# Side-chain substitutions in a minibinder against a Bacteroidota nucleotidyltransferase domain-containing protein

Target sequence: MTTNIDILKTVKSRLKEELGDDLNKVILFGSRINKKANEFSDFDVLIILNTPVHWTTKNLVRNICFNISLEHDVFIDSKIIYLEDLETKFWGKHPLFTDAIKNGIHA

Starting binder, 76 residues: EISLRDLKQKVFNFLFDNVGGMSKRERRRFFSILKKIDSKEELREFLEKLKKSYKLTEETAKRKLEEFEEELKELQ

Predicted complex (target, then binder):
């Protein structure tokens, strides 16, 4: 059985291969964090990008996550945000992002 | 040249970008449907259902679905 850490490392590794320095952080959050989660729980991942190199960068991230989802038979639901947007007062205070950053498992 | 898997990825991204208000449950459902599609005919059938079943109010979304149908014809 593939662990949450193994899947998370795979996501980060493949994203790093394609995005290089544009990739900031990959964070597992949501139901898989708590001990009651099982292999059928969704894999909620927050992906923080430094700046877009190309206008299709979000689509590339989703494509990579889609392929990994097929490989591990688990739905990886990605949330993608640019670091610049997190640094604004509005998004930097949003509970979804602050909770994921504070309490999530960082790859 | 594009594979069936690659086209399924493009369709999934299209749904994510163009079906407003799509819940996590709906995203999971679409992933499950796309995962099970194994042939050009199955994907074509799904694209036809999308055109009928979803409120695709923008002409660009409708054109994108037509583009997927054309790409499907050229699939090896």

The site on this nucleotidyltransferase domain-containing protein includes a helical face, running from Asn59 to Leu70, and an adjacent acidic region comprising Asp42, Asp44, Asp73 and Asp77. The target's Phe66, Leu70 and Phe75 offer nonpolar surface, and the binder approaches with its first two helices. All structures and effects described here are predicted, and none is measured. Each mutant is compared with the parent, meaning the best design so far.

## 1. D17S/R27L

Binder Asp17 forms a salt bridge with target Arg62. Binder Arg27 pairs with target Asp77 and rests on Phe75, close to the like-charged Lys79. The mutant's predicted binding is weaker than the parent's. Ser17 makes no lasting contact and Leu27 only grazes Phe75. Binder Lys24 picks up Asp77, but this apparently cannot offset two lost ion pairs.

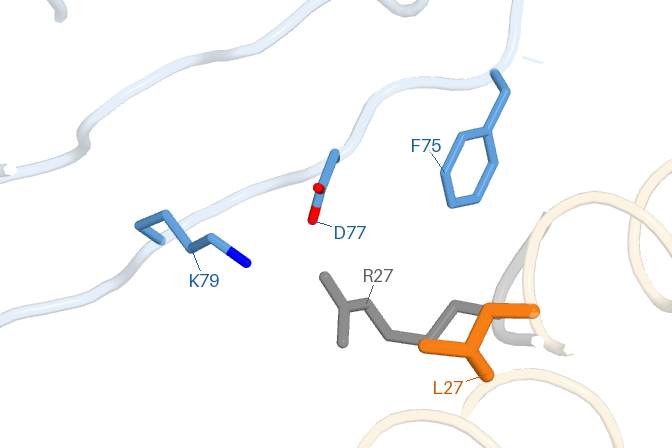
R27L near Phe75, Asp77 and Lys79, with the old side chain gray, the new one orange and target residues blue. Only one of the repeated predictions is pictured each time, with dashes for its possible hydrogen bonds; only those that persist from model to model count as bonds in the text.

## 2. N13H/D17Y/R27Y

Alongside the charged Asp17 and Arg27, this mutant replaces binder Asn13, which hydrogen-bonds to target Asn63 and the Asn59 backbone. The substitutions likely make a far looser binder. No reliable pose emerges, perhaps because three rings fit poorly where polar partners were matched.

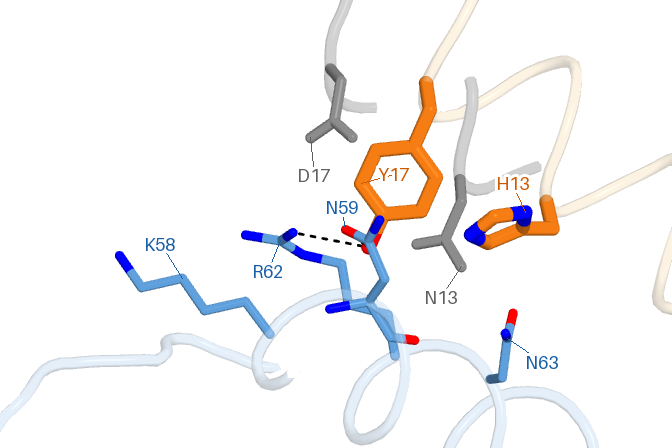
N13H and D17Y beside target Asn59, Arg62 and Asn63.

## 3. F16Y/K24M/R28L

Binder Phe16 lies against target Arg62. On helix 2, Lys24 pairs with target Asp42 and Asp44, while Arg28 pairs with Asp42 and touches Phe75. Predicted affinity falls sharply, and the complex cannot be modelled with confidence. Removing two positive charges opposite the aspartates is a plausible cause, although Tyr16 may contribute.

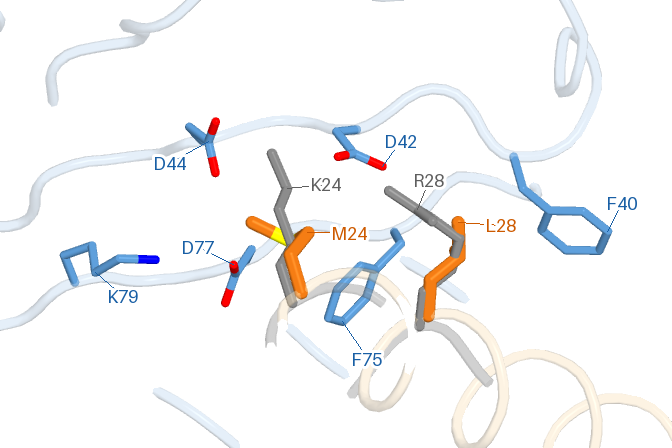
K24M and R28L with target Asp42, Asp44 and Phe75.

## 4. F16L

Here only binder Phe16, which packs against target Arg62, changes. The binder bearing F16L outperforms the parent in prediction and replaces it. Leu16 keeps the Arg62 contact, binder Arg5 reaches target Leu70, and Asn13 loses its backbone hydrogen bond. Leucine may fit more easily against the arginine's aliphatic stem, though the contacts do not settle this.

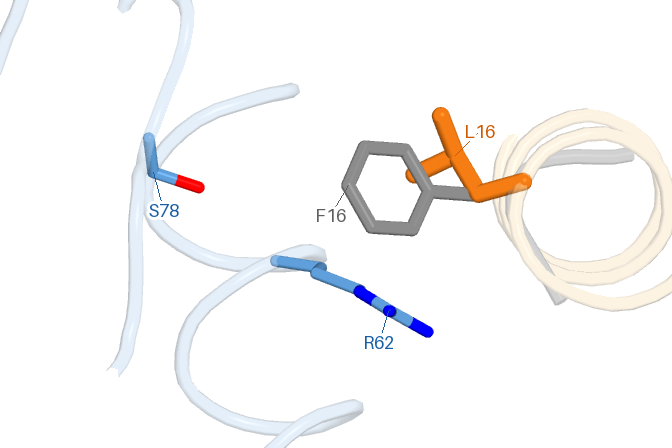
F16L next to target Arg62 and Ser78.

## 5. N13S/R27W

In the new parent, Asn13 touches target Asn59 and Arg62 and hydrogen-bonds to Asn63, while Arg27 still pairs with target Asp77. N13S/R27W probably impairs binding severely. Ser13 keeps only the hydrogen bond, and Trp27 only the Phe75 contact. Binder Gln9 and Phe12 also lose packing on Phe66 and Phe75, respectively, suggesting a wider disturbance that new polar contacts from binder Arg5 and Asp17 do not repair.

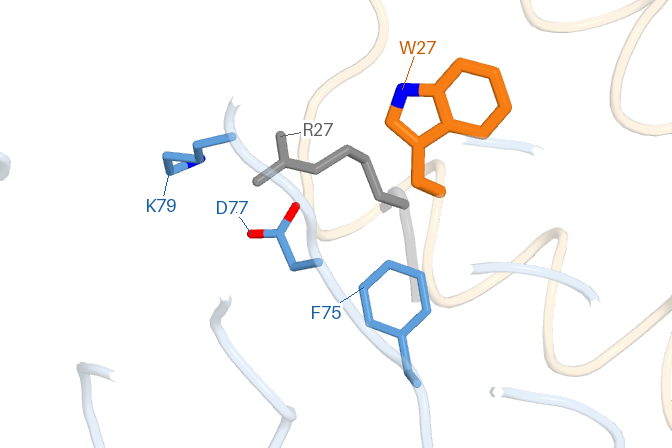
R27W among target Phe75, Asp77 and Lys79.

## 6. F31M/K35R

Binder Phe31 sits against target Phe66, Ser69, Leu70 and Phe75, and binder Lys35 lies along Leu70 to pair with Asp73. Computed binding is far weaker than the parent's, with no dependable pose. Because arginine preserves the charge, the lost ring is the likelier cause, but the two changes are not separated.

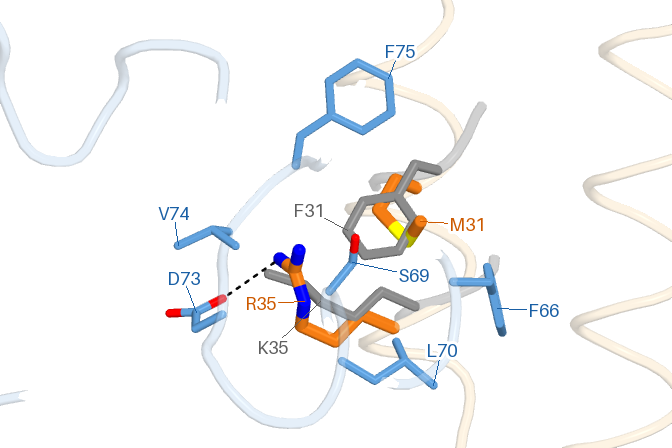
F31M and K35R facing target Phe66, Leu70, Asp73 and Phe75.

## 7. F12T/L16V/F31Y

Binder Phe12 shares target Phe66 and Phe75 with Phe31, and binder Leu16 touches target Arg62. These substitutions are expected to loosen binding greatly, and the binder's placement becomes uncertain. Threonine and valine are short and β-branched, so they could both reduce packing and destabilize helix 1.

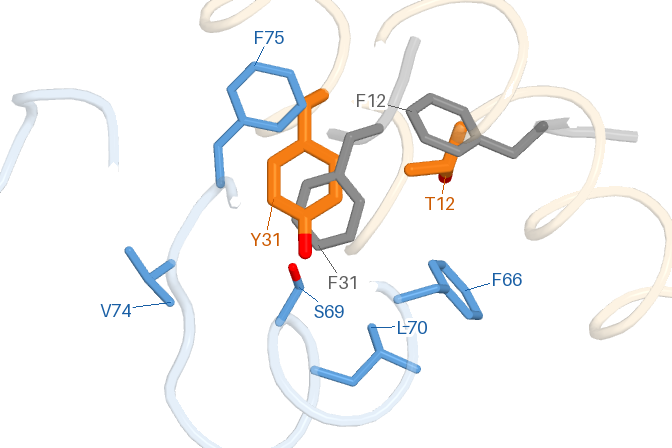
F31Y and F12T around target Phe66, Leu70 and Phe75.

## 8. R28K

Binder Arg28 pairs with target Asp42 and leans on Phe75. R28K leaves predicted affinity about as it is, and the parent stays. Lys28 retains both interactions, which suggests that a long cationic side chain suffices here.

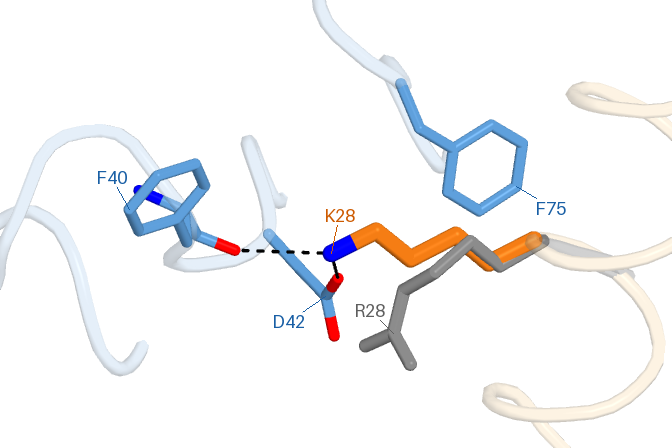
R28K beside target Phe40, Asp42 and Phe75.

## 9. K24P/F31R

This mutant alters binder Lys24, which faces the target's aspartates, and Phe31, which faces its nonpolar patch. It falls far short of the parent in prediction and yields no credible pose. Either change could be responsible: proline removes a charge and may distort helix 2, while arginine puts a charge among hydrophobic groups.

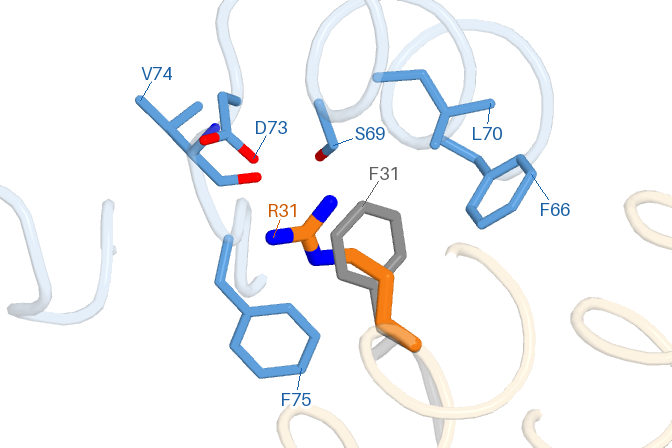
F31R opposite target Phe66, Leu70 and Phe75.

## 10. F31Y

Binder Phe31, against target Phe66, Ser69, Leu70 and Phe75, is now varied alone. F31Y probably impairs binding. Tyr31 keeps these contacts and adds a hydrogen bond to the Ser69 backbone, which may not repay the cost of stripping water from its hydroxyl. The larger loss in mutant 7 suggests that F12T, L16V or both do further harm.

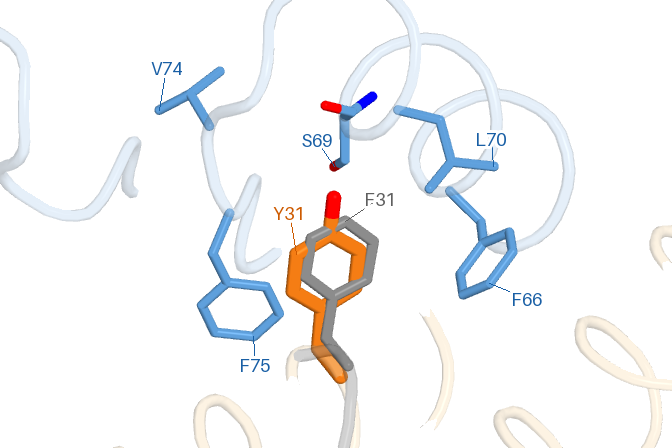
F31Y with target Phe66, Ser69, Leu70 and Phe75.

## 11. E67Q

Binder Glu67, on helix 4, has no persistent contact with the target. The mutant's predicted binding is on par with that of the parent, which is retained. Gln67 likewise makes no contact, so this charge seems to matter little.

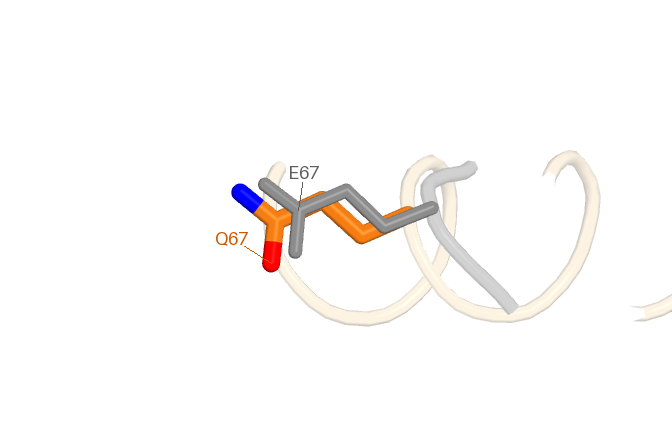
E67Q, with no target residue near enough to show.

## 12. N13S/D17F

Binder Asn13 and Asp17 together engage the target's Asn59, Arg62 and Asn63. N13S/D17F likely makes the binder much looser, and no trustworthy pose results. Serine has less reach and phenylalanine cannot form a salt bridge, so this polar region is presumably left poorly matched.

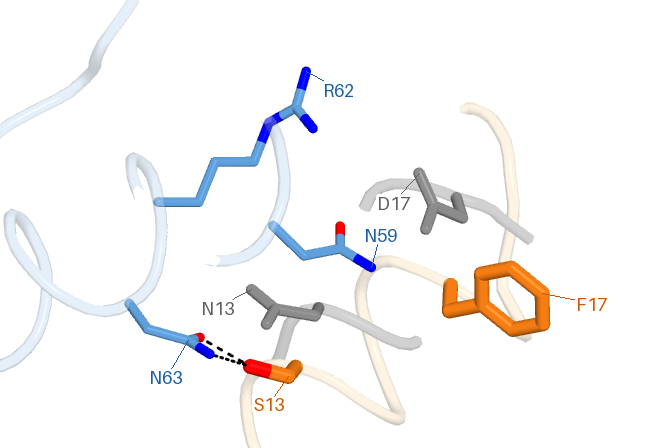
N13S and D17F near target Asn59, Arg62 and Asn63.

## 13. R5L/Q9M/K52A

Binder Arg5 touches target Leu70, while Gln9 packs against target Asn63 and Phe66 and hydrogen-bonds to Asn67. Binder Lys52, on helix 3, makes no steady contact. The combination improves predicted affinity and becomes the parent. Leu5 now meets Phe66, Met9 keeps the packing without the hydrogen bond, and Ala52 stays clear of the target. More hydrophobic cover for Phe66 may explain the gain, though no single substitution can be credited.

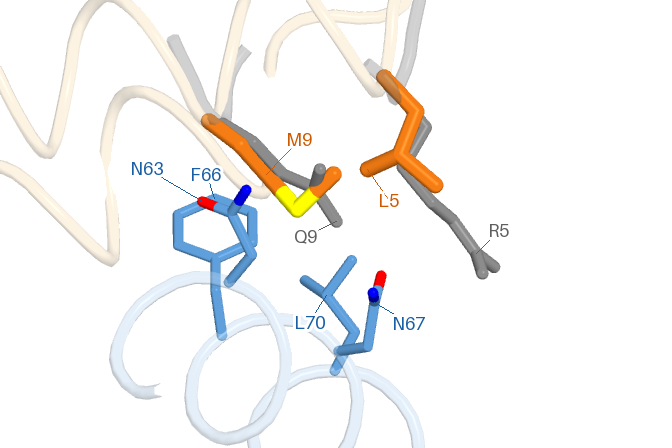
Q9M and R5L by target Asn63, Phe66, Asn67 and Leu70.

## 14. K10N/L56F

Neither binder Lys10, on helix 1, nor Leu56, in a loop, holds a contact with the target. The binder bearing K10N/L56F outperforms the parent in prediction and is carried forward. The new residues make no steady contact either, so the interface does not explain the improvement.

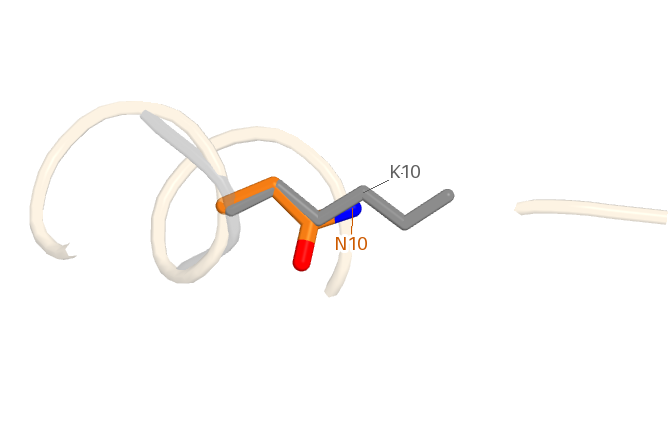
K10N, with no target residue within drawing range.

## 15. G20P/L50N/E74G

Binder Gly20 lies in a loop, Leu50 on helix 3 and Glu74 on helix 4, all without stable target contacts. The substitutions probably impair binding. Their replacements also stay off the target, although binder Leu34 gains contact with target Phe66. The cost may lie in the fold, since proline restricts a loop and asparagine and glycine are poor helix formers.

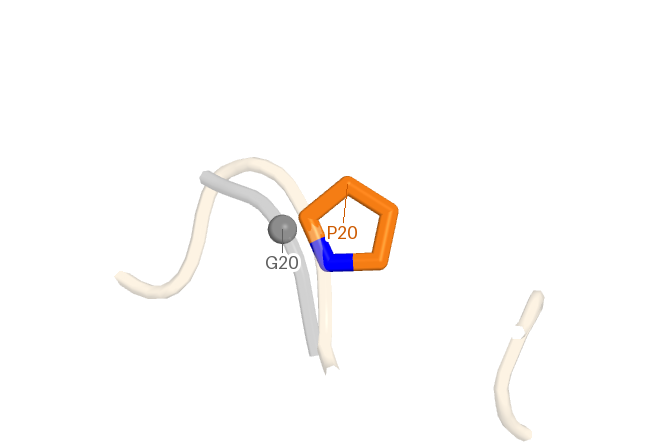
G20P, with no target residue close enough to appear.

## 16. L47I/L50N/S53K

Binder Leu47, Leu50 and Ser53 all belong to helix 3 and make no lasting target contact. Modelled binding is weaker than the parent's. Again the new residues do not engage the target, and binder Leu34 meets Phe66. L50N is common to this mutant and the previous one, hinting that Leu50 supports the fold, but it is never tested alone.

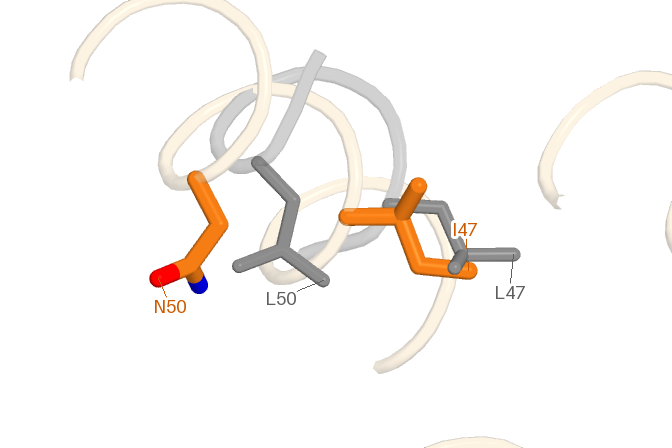
L47I and L50N, with no target residue nearby to draw.

## 17. M9Q/K35M

Binder Met9 packs against target Asn63 and Phe66, and Lys35 against target Leu70 while pairing with Asp73. M9Q/K35M likely makes a looser binder. Gln9 recovers its hydrogen bond to Asn67, but Met35 keeps only the Leu70 contact, and binder Phe31 loses touch with Leu70. The missing salt bridge, the more polar residue 9, or both may account for the decline.

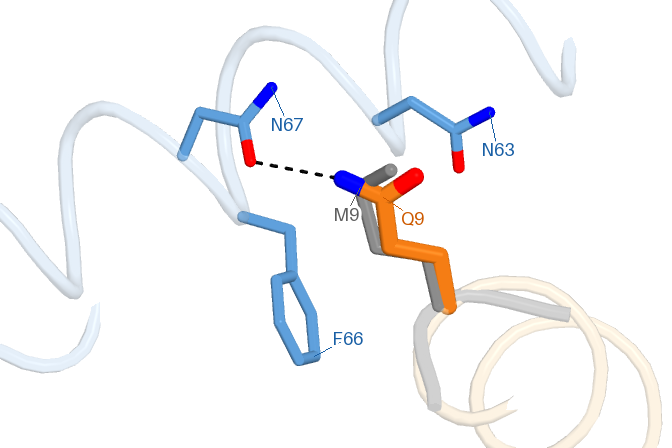
M9Q beside target Asn63, Phe66 and Asn67.

## The resulting design and the target's preferences

The best design is mutant 14, which carries R5L/Q9M/K10N/F16L/K52A/L56F. Its interface is modelled confidently, and its predicted binding is far better than that of the starting binder.

Final sequence: EISLLDLKMNVFNFLLDNVGGMSKRERRRFFSILKKIDSKEELREFLEKLKASYKFTEETAKRKLEEFEEELKELQ

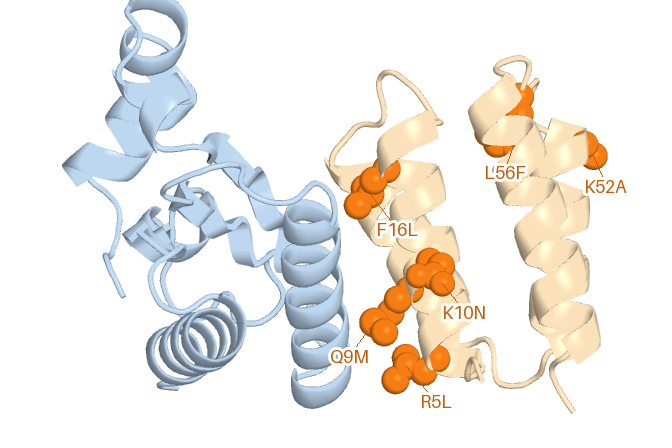
The final complex, with the target pale blue, the binder pale orange and side chains that differ from the start as orange spheres.

The predictions favor a hydrophobic center over the target's Phe66, Leu70 and Phe75, built from binder Phe12 and Phe31, with Met9 and Leu5 as part of a beneficial combination. Single substitutions give the clearest evidence: phenylalanine is preferred to tyrosine at position 31, and leucine to phenylalanine at 16.

Around this center, they favor matched polar partners. Binder Asn13 serves target Asn63, and Asp17 serves Arg62. Positive side chains at binder positions 24, 27, 28 and 35 meet the target's Asp44, Asp77, Asp42 and Asp73, respectively, with lysine or arginine equally acceptable at 28.

The predictions disfavor replacing these polar residues with nonpolar or aromatic ones, shortening the hydrophobic side chains to β-branched ones, and putting poor helix formers in the supporting helices, although this evidence comes from combined substitutions. An added hydrogen bond does not by itself ensure better predicted binding.